Biochemist: The target is a bacteriophage protein with this sequence: MLNLKAVTAGLATVAALISAPSAHADRVDDYVAAYGQDAICPVLDEYPTNAGILGIVNHLVDSEGFTSYSAGLVIAHSVILFCPKHVSVLRKFADTYNGTRSV

The starting design is this nanobody: QVQLVESGGGLVQAGGSLRLSCAASGAVSILNAITWFRQAPGKEREFVAAVSLVADVTTYLPSVKGRFTISRDNAKNTVYLQMSSLKPEDTAVYYCGGVTDDGVRRRDDYKYWGQGTQVTVSS

Predicted structure:
């Protein structure tokens, strides 16, 4: 049940965080701290593509129980903190799937 | 080409506070983030906190959330780790590491690393 617009919204709010009062916000930060540089970044190093991002999103949603939006946040924060060269592929992903973003 | 120097460690009683500094010099413009790690005797190095130098993003080890605050002063090329409500299990050597555009793959793969500063928390 992957909501690509929600994923894109999570990725696109990198510079302006949307407040999300829930226990899920703590899980995002915990996951970034635990796996951002040791798992997220290495996958993107090998697969710096939309498919690589979707692979990570599918894992986070299907195996770790994140929402599509919070999976996007996990990836965005991991890249900003630990592998900033991948900001461009995140931006391209967001443009591909949120190019019809309203407003 | 970038040097990182930690300072501010010391001996403190449980419940006390310390502020660590990570001062960067040299080609500092290549740094995109600073990460704090700690290593207690006989244990692997443990991530503590990270801050982006180019965006408003931070993250913390769950066990230090609410007690530690990472911040930056870009004018001084310095990152701080404010530690409050210290516990004996926070005892470790604290290191800062630098993240460049190449990124990092593992905690031990940092190209730019400080010498460490000892924090000892007694009961």
């Amino acid at each position: 049940m992957l909501n690509l617009k929600a994923v894109t919204a999570g990725l696109a709010t990198v510079a302006a965080l949307i407040s999300a009062p829930s226990a899920h916000a703590d899980r995002v930060d915990d996951y970034v701290a635990a796996y951002g540089q040791d798992a997220i970044c290495p996958v993107l190093d090998e697969y710096p593509t939309n498919a690589g991002i979707l692979g990570i999103v599918n894992h986070l949603v299907d195996s770790e129980g994140f929402t599509s939006y919070s999976a996007g946040l996990v990836i965005a924060h991991s890249v900003i903190l630990f592998c900033p060269k991948h900001v461009s592929v995140l931006r391209k992903f967001a443009d591909t799937y949120n190019g019809t973003r309203s407003v | 080409q970038v040097q990182l120097v930690e300072s501010g460690g010391g001996l403190v009683q449980a419940g006390g506070s310390l502020r660590l500094s990570c001062a960067a010099s040299g080609a500092v413009s290549i740094l995109n983030a600073i990460t704090w790690f700690r290593q207690a005797p006989g244990k692997e190095r443990e991530f503590v906190a990270a801050v982006s130098l180019v965006a408003d993003v931070t993250t913390y080890l769950p066990s230090v959330k609410g007690r530690f605050t990472i911040s930056r002063d870009n004018a001084k090329n310095t990152v701080y780790l404010q530690m409050s409500s210290l516990k004996p299990e926070d005892t470790a050597v604290y290191y800062c590491g630098g993240v460049t555009d190449d990124g990092v793959r593992r905690r031990d793969d940092y190209k730019y690393w400080g010498q460490g500063t000892q924090v000892t928390v007694s009961s």

Structural biologist: All the complexes here are models, and the binding outcomes are predicted from them rather than measured.

Biochemist: Numbering each chain sequentially, the first trial is V99G in the nanobody's CDR3. What happens?

Structural biologist: It is predicted to bind worse. Val99 rests against the target's Phe82, and glycine has no side chain to fill that space. The binder's Ala33 and Ala50 also lose touch with target Leu81, so the valine may support the packing around it.

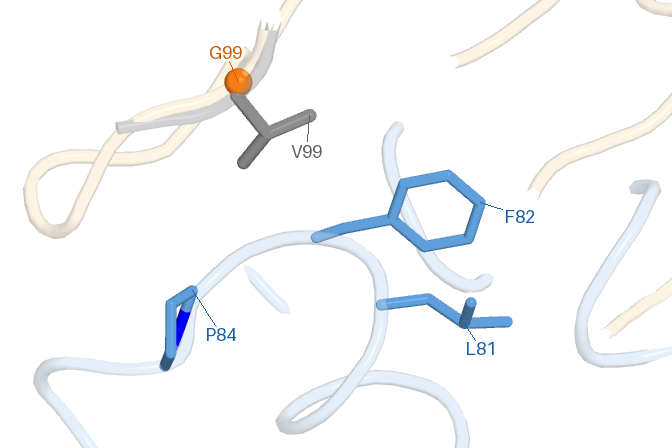
V99G near target Leu81, Phe82 and Pro84, with the old side chain in gray, the new in orange and target residues in blue. Dashes in these pictures mark polar contacts in a single prediction; the text follows the consensus of the predictions, so the two can differ.

Biochemist: What about V57F, in CDR2?

Structural biologist: Computed binding goes down sharply. Val57 nestles against His77, Ile80 and Leu81 on a target helix, but with phenylalanine the nanobody has no reliable placement. The ring is probably too bulky for that spot.

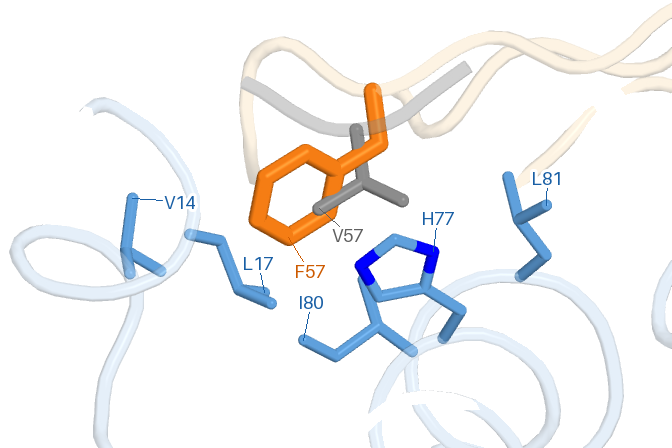
V57F with target His77, Ile80 and Leu81.

Biochemist: And V99L, in CDR3?

Structural biologist: That is expected to be a much weaker binder. Leucine still reaches target Phe82, but the binder's Ala50 loses Leu81, and its Val104 loses both a contact with Gln37 and a backbone hydrogen bond to Phe82. Leucine branches farther from the backbone than valine, which may displace its neighbours.

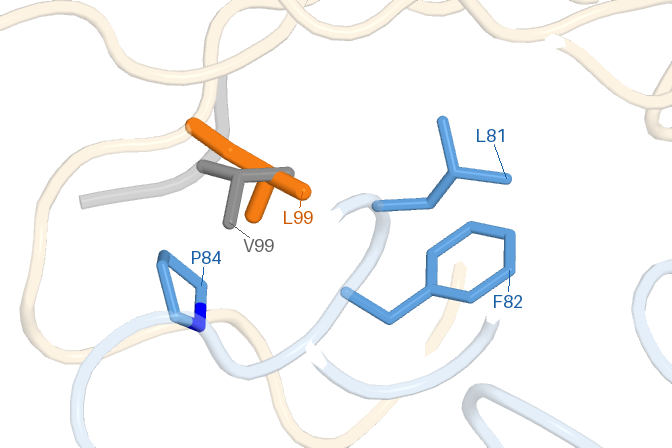
V99L with target Leu81, Phe82 and Pro84.

Biochemist: How does S52D in CDR2 fare?

Structural biologist: It is expected to hurt badly. Ser52 only grazes the target's Ile80 and Leu81, yet the aspartate variant has no dependable binding position. A charge beside those hydrophobic side chains may be costly to bury.

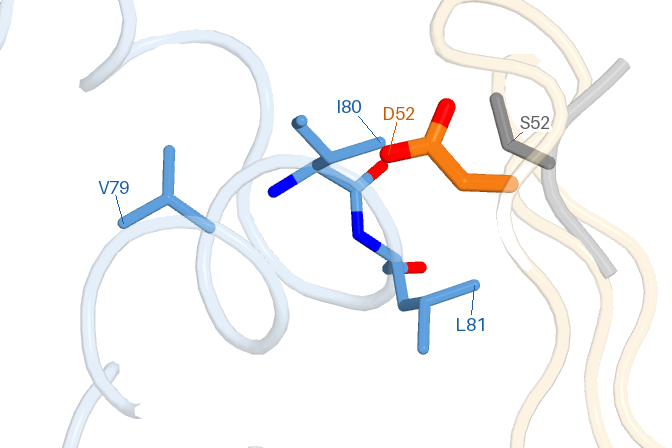
S52D overlaid on the earlier pose, near target Ile80 and Leu81.

Biochemist: What does N32D do in CDR1?

Structural biologist: It is predicted to bind far worse. Asn32 lies against the target's Pro84, and with aspartate the modelled complex becomes uncertain. The two side chains are nearly the same shape, so the likely cause is the added charge or the loss of a hydrogen bond donor.

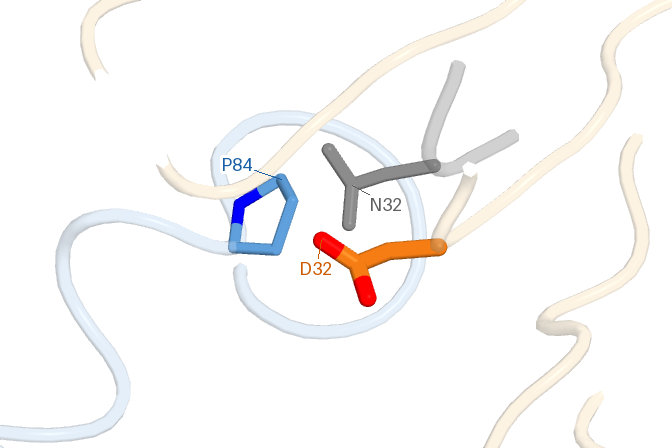
N32D beside target Pro84.

Biochemist: What about V57K, in CDR2?

Structural biologist: Computed binding drops steeply. Valine's fit against target His77, Ile80 and Leu81 gives way to an uncertain placement. Taken with phenylalanine, the long, charged lysine suggests that this site prefers something compact and nonpolar.

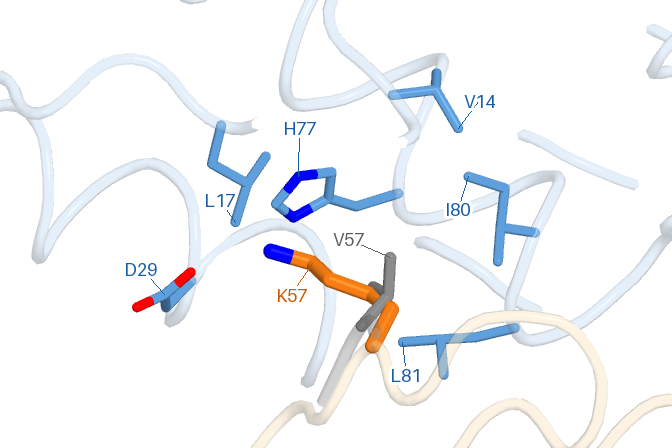
V57K overlaid on the earlier pose, near target His77, Ile80 and Leu81.

Biochemist: And A33N in CDR1?

Structural biologist: This is expected to be a far weaker binder. The binder's Ala33 packs against target Leu81, whereas asparagine makes a hydrogen bond to that residue's backbone. Meanwhile the binder's Ala50, Val99 and Val104 lose their packing with Leu81, Phe82 and Gln37, respectively. The new bond apparently cannot pay for the disturbed fit.

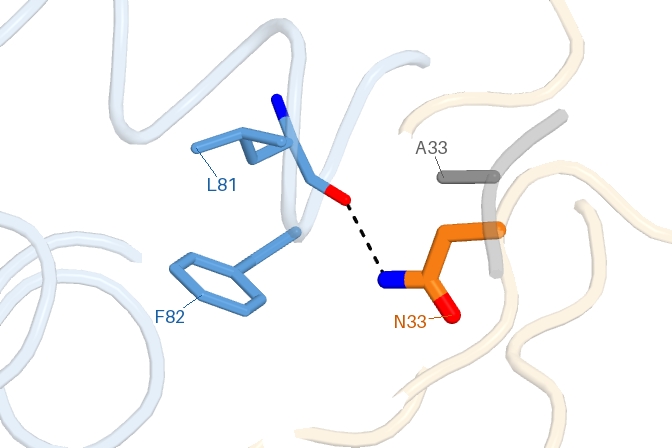
A33N with target Leu81 and Phe82.

Biochemist: What comes of V51W, in CDR2?

Structural biologist: It is expected to hurt a great deal. Val51 hardly meets target Leu81, yet tryptophan leaves the nanobody without a convincing placement. Such a large ring may distort the base of CDR2.

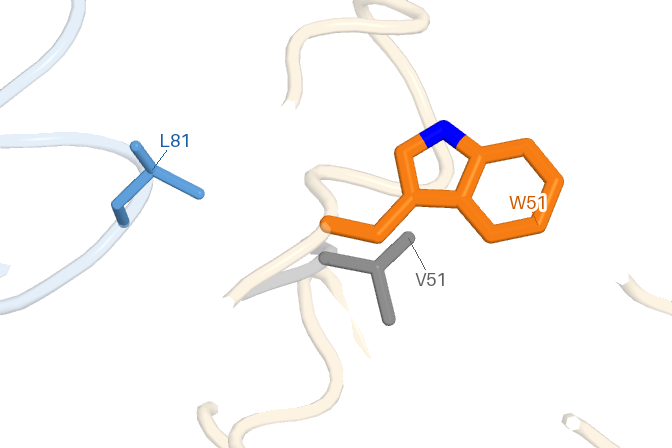
V51W near target Leu81.

Biochemist: And S52P, next door?

Structural biologist: It is predicted to bind much worse. Serine's glancing contact with target Ile80 and Leu81 is replaced by an unreliable pose. Proline constrains the backbone and, like aspartate, lacks the hydroxyl, so serine may be helping to shape the loop.

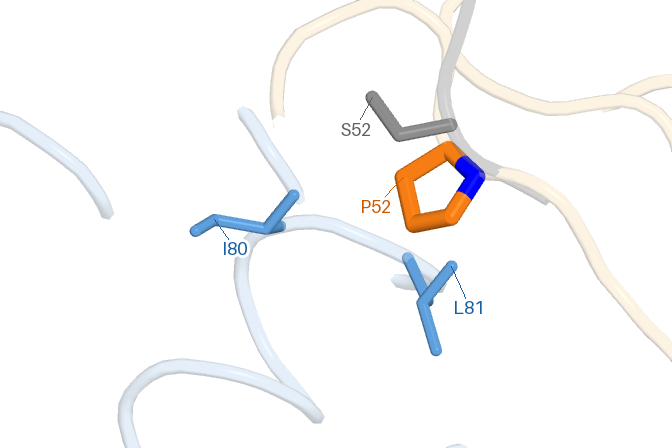
S52P overlaid on the earlier pose, near target Ile80 and Leu81.

Biochemist: How about T58H, also in CDR2?

Structural biologist: Computed binding goes up, and this becomes the running best. Threonine and histidine both just brush the target's Leu81, so their contacts do not explain the gain.

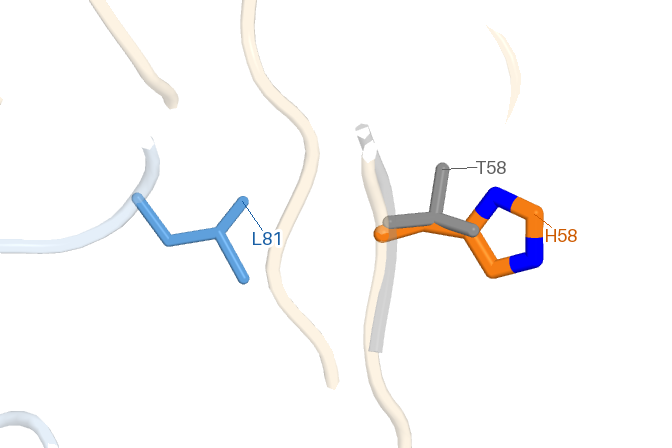
T58H near target Leu81.

Biochemist: The next trial combines V54S and H58T in CDR2 with V99L and D101A in CDR3. What is the result?

Structural biologist: The combination is predicted to bind far worse than the running best. Position 54 stays clear of the target, and the restored Thr58 only skims Asp29 and Leu81. Ala101 makes a backbone hydrogen bond with target Lys85, but Leu99 keeps only Phe82 where valine now also reaches Pro84, and the binder's Ala33 loses Leu81. The earlier trials make V99L and H58T suspects, though the blame cannot be divided.

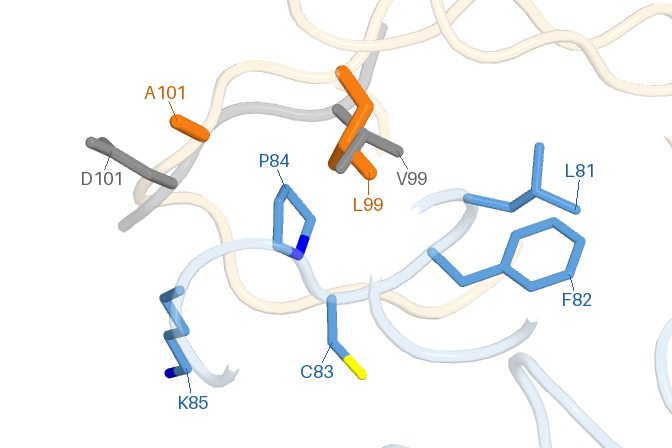
V99L and D101A with target Leu81, Phe82, Pro84 and Lys85.

Biochemist: What does V51F do in CDR2?

Structural biologist: It is expected to be a weaker binder. Phenylalanine, like valine, scarcely touches target Leu81, so the contacts offer no explanation. As with tryptophan, extra bulk may strain the nanobody itself.

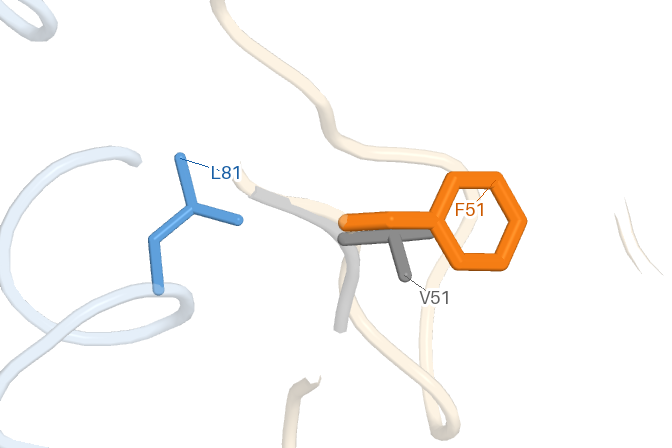
V51F near target Leu81.

Biochemist: And R106G, in CDR3?

Structural biologist: It is expected to help, and joins His58 in the running best. Arg106 has no lasting contact with the target, while glycine forms a backbone-to-backbone hydrogen bond with Gln37. The binder's Asp102 and Arg107 gain hydrogen bonds involving backbone atoms, with Lys85 and Asp38 respectively, although Val99 lets go of Pro84. Glycine's flexibility may let the loop settle closer to the target.

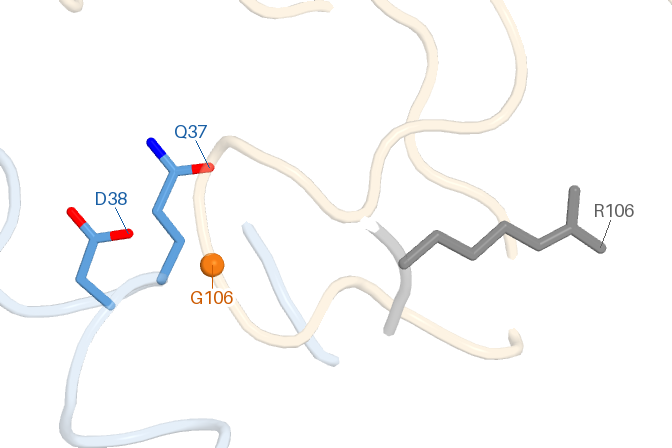
R106G with target Gln37 and Asp38, the old binder overlaid on the new pose.

Biochemist: What about A33V in CDR1, together with D101L, D102R and R105V in CDR3?

Structural biologist: Computed binding falls a long way, and no trustworthy pose emerges. In the running best, the binder's Ala33 touches Leu81, Asp101 and Asp102 hydrogen bond with Lys85, and Arg105 forms a salt bridge with Asp45. Valine cannot make that bridge, and Arg102 would bring a positive charge near the target's lysine. Either could matter, but no substitution is isolated.

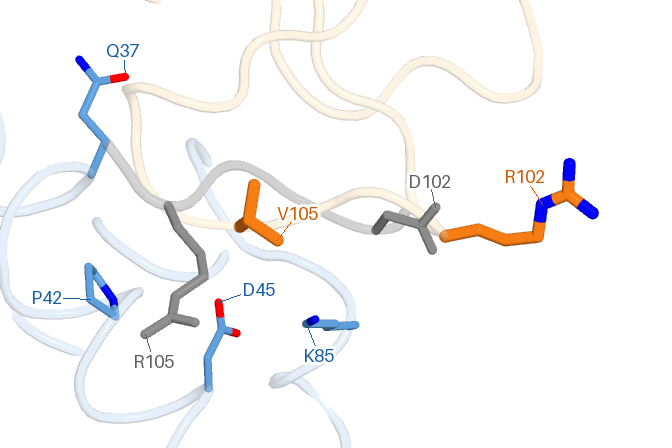
R105V and D102R overlaid on the earlier pose, near target Asp45 and Lys85.

Biochemist: How does V57I in CDR2 fare with T100G, R107K and Y110L in CDR3?

Structural biologist: That set is predicted to bind much worse. Ile57 keeps valine's three target partners, and position 100 stays peripheral. Lys107 loses arginine's bonds to target Asp38, and Leu110 loses tyrosine's hydrogen bond and close packing with Gln37. The binder's Val99 trades Phe82 for Pro84, while its framework Pro62 loses Asp30 and Lys65 loses its bond to Asp26. The damage is too widespread to assign to one substitution.

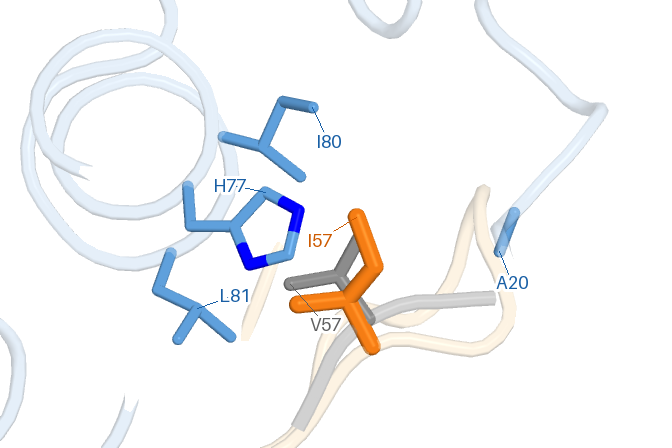
V57I with target His77, Ile80 and Leu81.

Biochemist: And S52V, in CDR2?

Structural biologist: It is expected to hurt severely. Valine packs against target Ile80, which serine only brushes, but the nanobody binds in a different pose. Three quite different replacements now suggest that serine's small size or its hydroxyl supports the original arrangement.

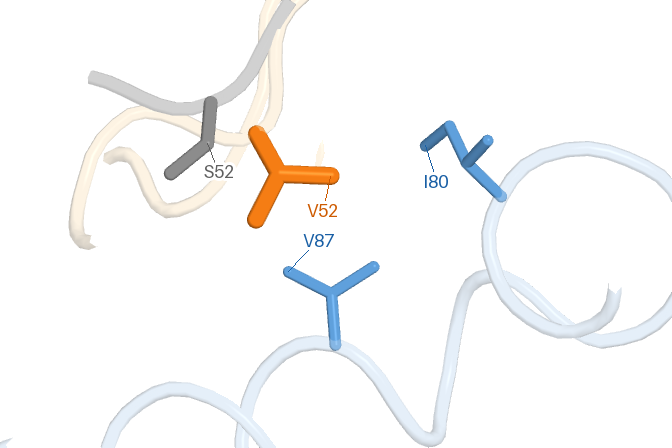
S52V with target Ile80 and Val87, the old binder overlaid on the new pose.

Biochemist: What happens with V99I, D101S, D102E and R107V, all in CDR3?

Structural biologist: This is expected to be a stronger binder, and all four enter the running best. Ile99 holds on to target Phe82, perhaps because it branches near the backbone as valine does. Ser101 preserves the backbone bond with Lys85, and the longer Glu102 makes a salt bridge to that lysine in place of aspartate's hydrogen bond. Val107 gives up arginine's bonds to target Asp38, while the binder's Arg105 gains contact with Pro42. The credit belongs to the group.

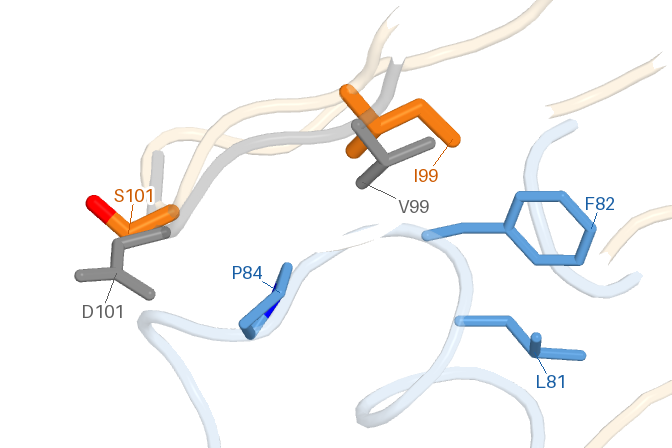
V99I and D101S with target Leu81, Phe82 and Pro84.

Biochemist: What about V51A in CDR2, with S101V, V104P and Y110F in CDR3?

Structural biologist: Computed binding goes down heavily. Ala51 remains marginal, and Val101 swaps the backbone bond with target Lys85 for packing against Pro84. Pro104, which has no backbone hydrogen to donate, loses valine's bond and packing with Phe82 and meets Lys85 instead. Phe110 lacks the hydroxyl and leaves Gln37.

The binder's Thr59 gains Phe82 and Ile99 gains Pro84, but Glu102 loses its salt bridge, Arg105 its Pro42 contact and Gly106 its bond to Gln37. Together, the substitutions seem to undo much of CDR3's anchoring.

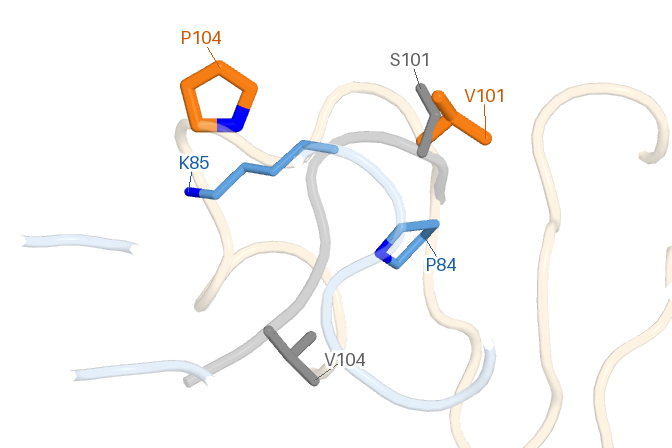
V104P and S101V with target Pro84 and Lys85, the old binder overlaid on the new pose.

Biochemist: And A55T, in CDR2?

Structural biologist: It is predicted to bind far worse. Ala55 makes only slight contact with target Ile80, yet the threonine variant cannot be placed with confidence. The contacts do not show why, though the turn may have little room for a branched side chain.

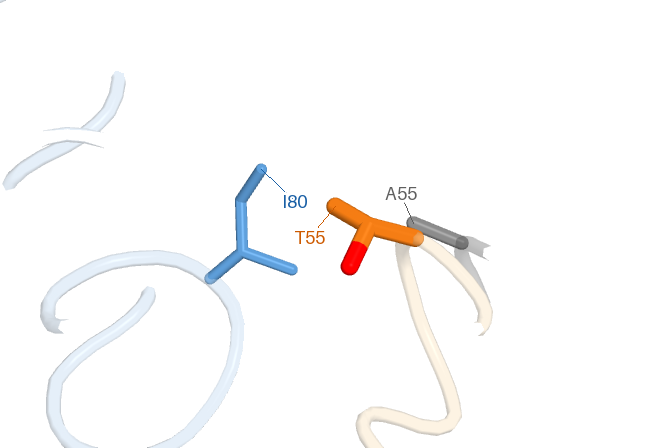
A55T overlaid on the earlier pose, near target Ile80.

Biochemist: Which design is best overall?

Structural biologist: The one carrying T58H, V99I, D101S, D102E, R106G and R107V. It is predicted to bind far better than the starting design, with a confidently modelled interface.

Its sequence is: QVQLVESGGGLVQAGGSLRLSCAASGAVSILNAITWFRQAPGKEREFVAAVSLVADVHTYLPSVKGRFTISRDNAKNTVYLQMSSLKPEDTAVYYCGGITSEGVRGVDDYKYWGQGTQVTVSS

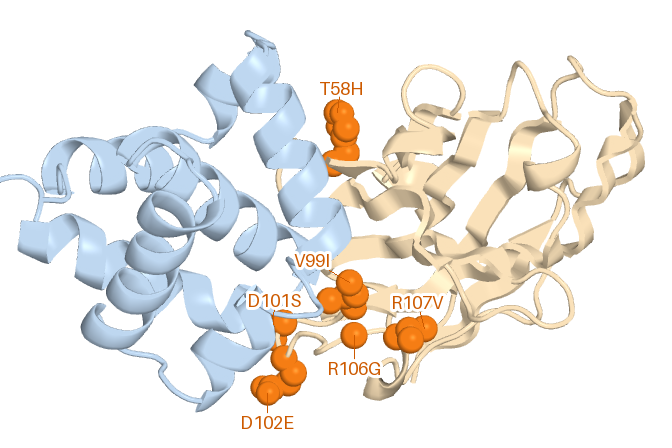
The final complex, with the target pale blue, the binder pale orange and side chains that differ from the start as orange spheres.

Biochemist: So what does this target want from a binder?

Structural biologist: The predictions favor a close, mostly nonpolar fit over the target's Ile80, Leu81, Phe82 and Pro84. The binder supplies it with small alanines at 33 and 50, the framework's Phe47, compact Val57, neutral Asn32, Val104, and valine or isoleucine at 99.

Polar contacts surround that patch. The binder's Thr59 and Lys65 bond to the backbone of Asp29 and Asp26, and Tyr110 bonds to Gln37. Charges pair up, with binder Lys65 on Asp30, Glu102 on Lys85 and Arg105 on Asp45, although the bridge to Asp38 appears dispensable. CDR3 also uses its backbone at 101, 104 and 106, where glycine is favored over arginine. Histidine is favored at 58 for reasons the contacts leave open.

The predictions argue against aromatic bulk at binder positions 51 and 57, added charge at 32, 52 and 57, asparagine at 33, and glycine or leucine at 99. They also favor keeping Ser52 and Ala55, which hardly touch the target yet lose much computed binding with every replacement tried.